Q: What are the two sequences?

A: The target is Nuclear receptor 2C2-associated protein: MSLIELHEPIIKVSSTYQRDVKNFGKQFMTDNDDETCWNSDQGSPQSILINFEENEVCPKTLICMFQGGFAGKECEIKGFINDTWETITEFYPEDSNNLQSFPLNMTEVCSKFKIIFKSSTDFYGRIIIYKLDLQE

The starting design is a minibinder of 85 residues: MMSGGQEEIIEILDEILEILFEILMILILRKRYLLKQRRENKKEGDGDEEAIEIISSLIEIVEALQKINVALREIVEEEEEEAEQ

Q: Where do they meet?

A: Two binder helices lie across a site made mostly of loops. Helix 1 reaches the target's aromatic Y17, F24, F70 and Y124 and its acidic E35. Helix 2 runs along target G68, G69, D95 and F123. All structures and binding changes here are a model's predictions, not observations.

Q: Each candidate edits the best binder so far, the template. What does I28→T/K31→Y do?

A: Predicted affinity decreases sharply. On helix 1, K31 forms a salt bridge with target E35, which the uncharged tyrosine only grazes. Threonine also gives up I28's light contact around target C37 and Y130. Either loss could matter.

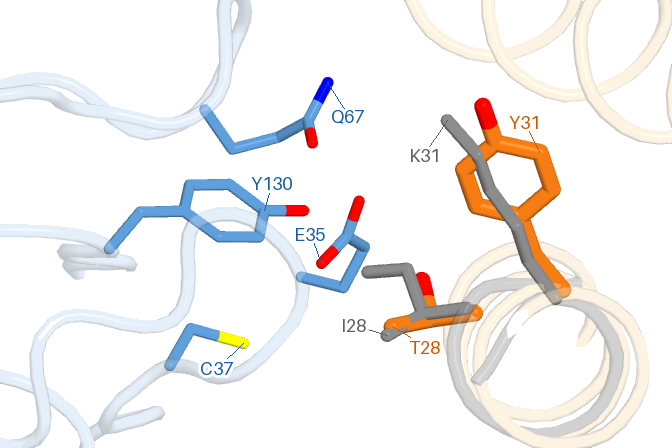
I28→T/K31→Y near target E35, C37, Q67 and Y130, with old side chains gray, new ones orange and target residues blue. Throughout, dashed lines are the polar contacts of just the one model drawn; a bond that most other predictions lack is treated as absent in the text.

Q: And R32→F/E63→T?

A: There is a large decrease in predicted affinity. R32 hydrogen-bonds to the backbone of target N23 and E35. Phenylalanine rests against target F28 and T36 but cannot donate such bonds. On helix 2, T63 stays beside target G68 and bonds to Q67, while binder D14 and L17 lose hold of target Y124.

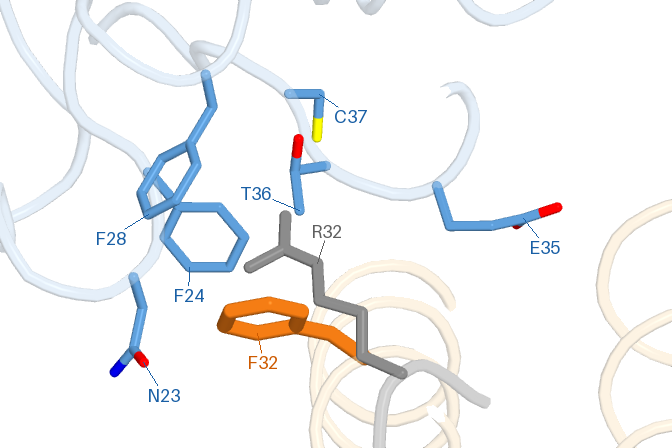
R32→F with target N23, F28, E35 and T36.

Q: What about L24→K/L29→W?

A: Predicted affinity decreases steeply, and the model finds no reliable placement for the binder. In the template, L24 lies against target Q67 and F70, and L29 against target N23 and F24. A charge at the first spot and a bulky ring at the second could each disrupt helix 1's packing.

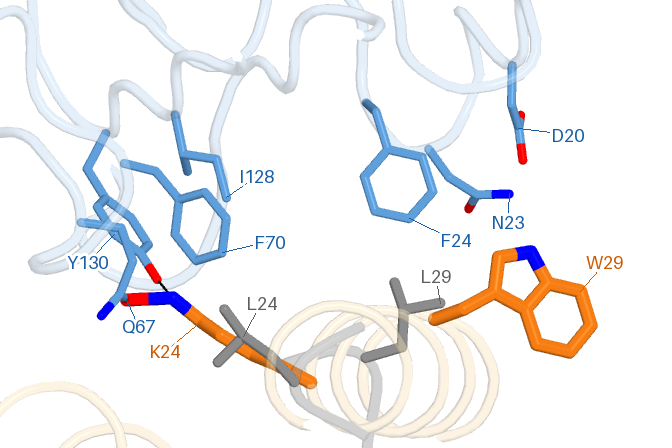
L24→K/L29→W with target N23, F24, Q67 and F70.

Q: How does F21→W/L24→V/E63→Q/R73→F fare?

A: It brings a large decrease in predicted affinity, with no dependable pose. F21 normally sits among target Y17, F70 and R126, where tryptophan may be too big, and valine shortens L24's reach toward F70. Helix 2 also loses charges beside target G68 and F123, so the cause cannot be narrowed down.

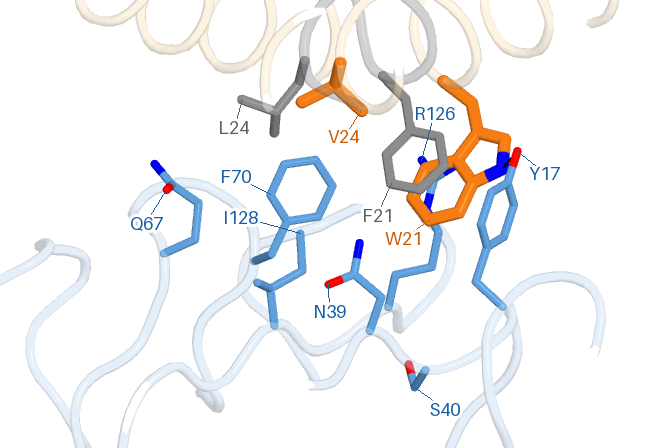
F21→W/L24→V with target Y17, Q67, F70 and R126.

Q: And L17→I/L29→S/E63→Y/Q66→N?

A: Predicted affinity decreases greatly, and the binder's position becomes uncertain. Serine removes most of the greasy side chain that meets target F24, tyrosine adds bulk beside target G68, and asparagine may fall short of Q66's hydrogen bond to the target's G69 backbone. The change at 17, next to target Y124, is subtler.

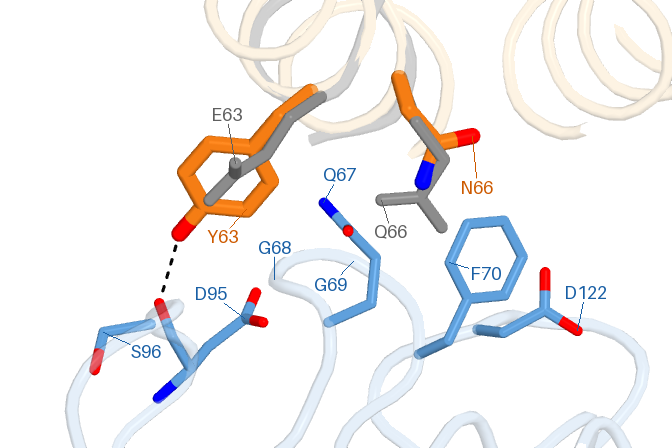
E63→Y/Q66→N with target G68, G69 and F70.

Q: What happens with D14→I/E63→L?

A: The result is a steep decrease in predicted affinity. I14 trades a hydrogen bond to target Y124 for contact with F123. L63 only skims target Q67, G68 and N97, and binder Q66 loses its bond to the target's G69 backbone. A greasy side chain may be a poor partner for this polar stretch.

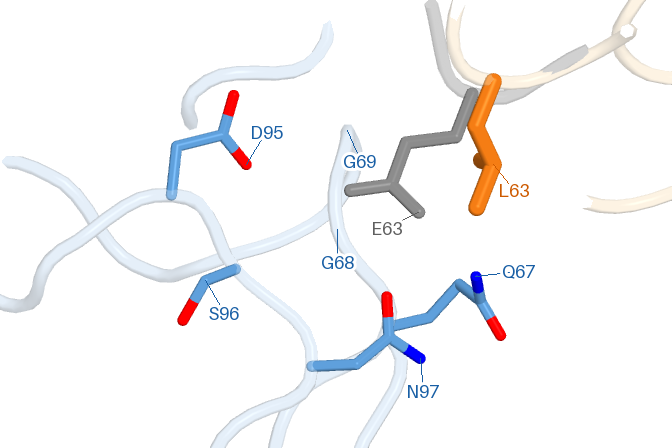
E63→L with target Q67, G68, G69 and N97.

Q: What about L35→V/E49→D?

A: Predicted affinity increases, and this candidate becomes the template. The smaller V35 touches target E35 as leucine does, and position 49 on helix 2 has no lasting contact either way. Elsewhere, binder R39 gains a salt bridge with target D33, and Q66 a hydrogen bond to target D122. Each also appears in a weaker candidate, so these contacts do not fully explain the gain.

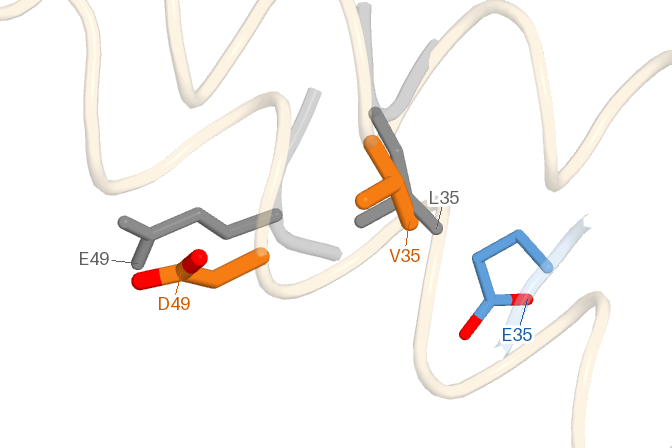
L35→V/E49→D, with target E35 shown.

Q: And D14→N/E18→N?

A: Predicted affinity is about unchanged, so the template stays. N14 gives up the hydrogen bond to target Y124, and both asparagines merely brush that ring. The bond seems dispensable, which shifts suspicion in D14→I/E63→L toward position 63, though isoleucine at 14 could carry its own cost.

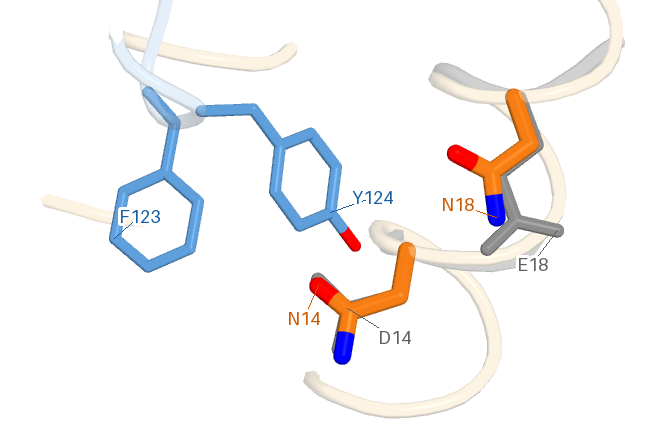
D14→N/E18→N with target F123 and Y124.

Q: How does R32→I/R39→L/I59→F/V70→W do?

A: Predicted affinity decreases heavily, and no trustworthy pose emerges. Replacing the arginines removes the groups that bond to the target's N23 and E35 backbone and pair with D33. On helix 2, large rings replace I59 and V70, which lightly touch target Q67 and F123 respectively. Lost bonds and crowding are both plausible.

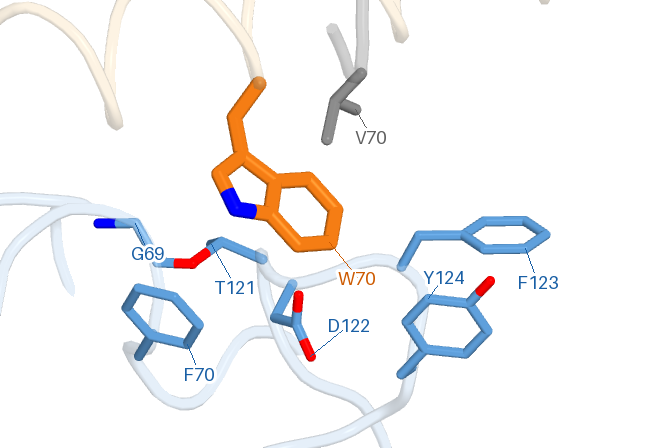
V70→W laid onto the template's pose, with target T121, D122 and F123.

Q: What does E8→K/M25→V/Q66→H/N69→T do?

A: It leaves predicted affinity much the same, and the edits are not kept. V25 preserves methionine's contacts with target Y17 and F24. H66 loses the bond to the target's G69 backbone, but still lies against G69 and F70 and bonds to D122. Positions 8 and 69 make no steady contact.

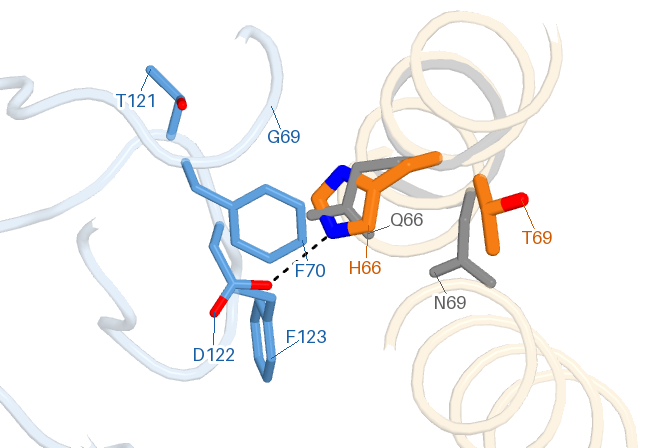
Q66→H/N69→T with target G69, F70 and D122.

Q: And I59→Q/R73→M?

A: Predicted affinity holds about level, and the template stands. Q59 remains at the fringe, near target Q67 and Y130. M73 lies against target F123 as arginine does, suggesting that a long, flexible side chain can serve there without a charge.

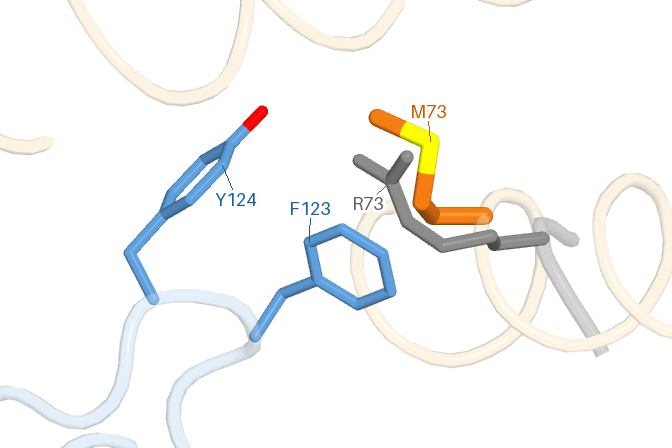
R73→M with target F123 and Y124.

Q: What about L17→I/K31→R/R39→H/I59→M?

A: There is no clear change in predicted affinity, so nothing carries forward. I17 still meets target Y124, R31 keeps the salt bridge with target E35, and M59 stays peripheral. H39 drops the bridge to target D33, which may be optional or offset by a new one between binder E18 and target R126.

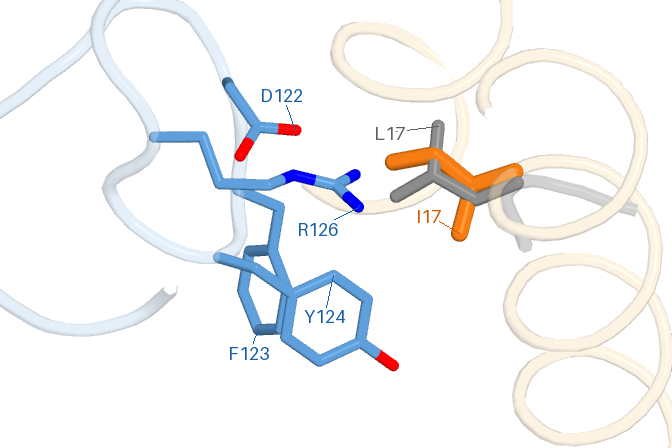
L17→I with target F123, Y124 and R126.

Q: How does L24→D/R73→E fare?

A: Predicted affinity decreases sharply, with no reliable docking position. Both edits put an acid against an aromatic ring, target F70 for position 24 and F123 for 73. Covering a carboxylate with nonpolar surface costs it its water, which may explain the result.

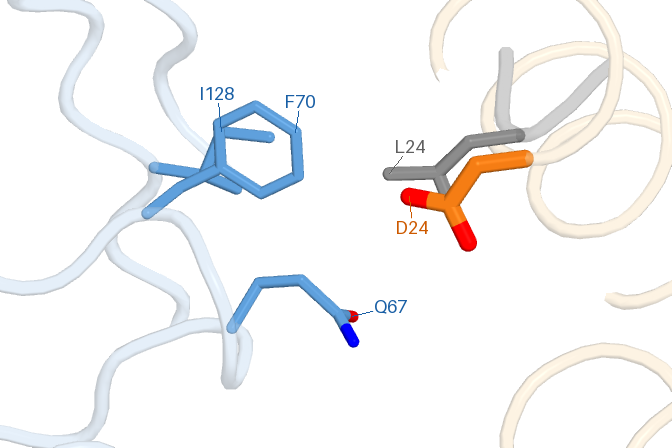
L24→D laid onto the template's pose, with target Q67, F70 and I128.

Q: And F21→Y/I28→V/R39→M/E63→D?

A: This time predicted affinity decreases. Y21 keeps phenylalanine's contacts and adds a hydrogen bond to target N39, V28 stays in loose contact, and M39 lets go of target D33. The template's E63 bonds to target N97, whereas the shorter D63 bonds to the G69 backbone and sits close to the like charge of D95. That repulsion may contribute, as may binder Q66 losing target F70 and D122.

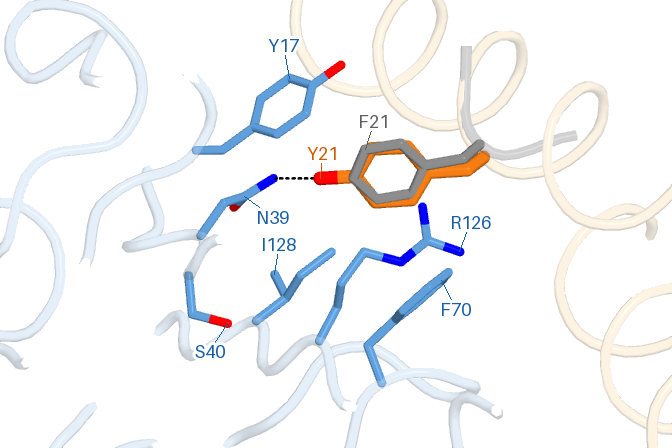
F21→Y with target Y17, N39, F70 and R126.

Q: What happens with L24→M/K31→Y/E63→H/R73→A?

A: A large decrease in predicted affinity follows. M24 keeps target F70 but loses Q67, Y31 cannot form the salt bridge with target E35, and A73 no longer reaches target F123. H63 exchanges the bond to target N97 for bonds to D95 and the G69 backbone, while binder K67 loses its own to D95. New hydrogen bonds evidently need not improve a design.

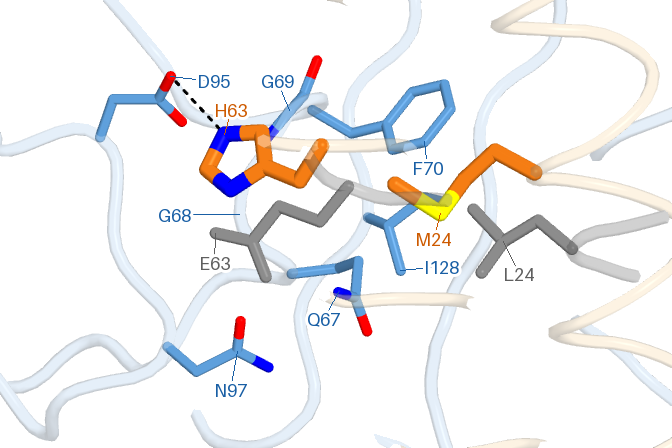
E63→H/L24→M with target Q67, G69, F70, D95 and N97.

Q: And E7→R/M25→V/I59→M/Q66→H?

A: Predicted affinity increases, making this the template. V25 holds target Y17 and F24, and H66 keeps G69, F70 and the bond to D122, though not the backbone bond. M59 is marginal, and R7 has no steady contact. Binder D14, F21 and V70 gain packing against target Y124, N39 and F123 respectively. V25, M59 and H66 all appear in earlier neutral candidates, so the gain may come from their combination or from R7's charge; the contacts do not settle it.

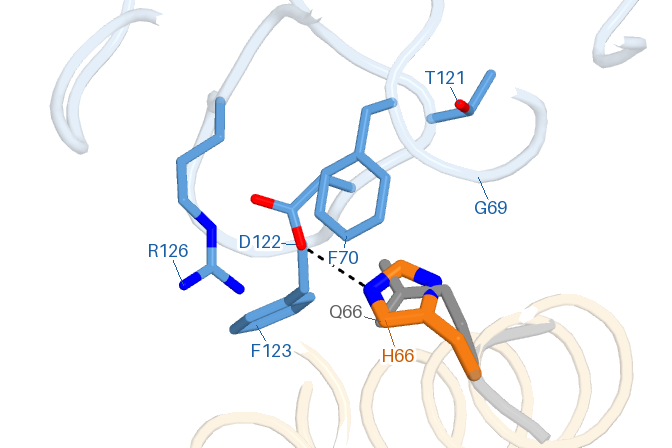
Q66→H with target G69, F70 and D122.

Q: Which design comes out best overall?

A: This one, which carries L35→V/E49→D and E7→R/M25→V/I59→M/Q66→H. Its predicted affinity exceeds the starting design's, and its modelled interface is confident: MMSGGQREIIEILDEILEILFEILVILILRKRYLVKQRRENKKEGDGDDEAIEIISSLMEIVEALHKINVALREIVEEEEEEAEQ

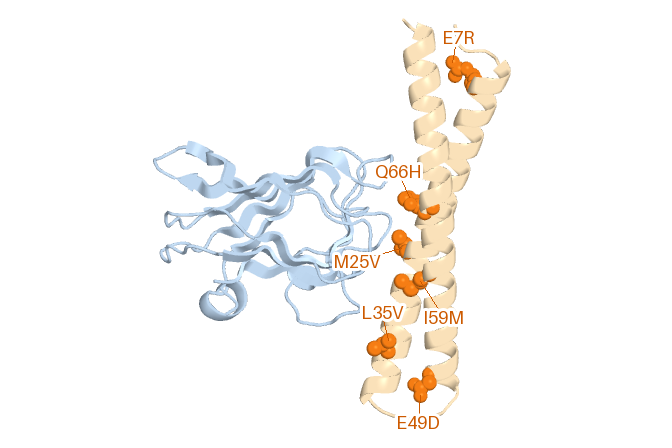
The final complex, with the target pale blue, the binder pale orange and side chains that differ from the start as orange spheres.

Q: So what does this target want from a binder?

A: Edits always come in groups, so lessons about single positions are inferences. On helix 1, the predictions favor a hydrophobic face against the target's rings: phenylalanine at 21 by Y17 and F70, leucine at 24 by F70 and at 29 by F24, valine or methionine at 25, and leucine or isoleucine at 17 by Y124. Near target E35, they favor lysine or arginine at 31, arginine at 32 for backbone bonds, and a compact valine at 35.

On helix 2, they favor glutamate at 63 beside target G68 and N97, histidine or glutamine at 66 to reach D122, and a long arginine or methionine at 73 against F123. Binder K67 also bonds to the target's D95 backbone, though no edit tests it. The hydrogen bond from 14 and the salt bridge from 39 look less critical.

The predictions argue against charges at 24, an acid at 73, tyrosine at 31, and larger rings at 21 or 70. Above all, they favor keeping L24, L29, R32 and E63, since predicted affinity decreases in every candidate that replaces any of them.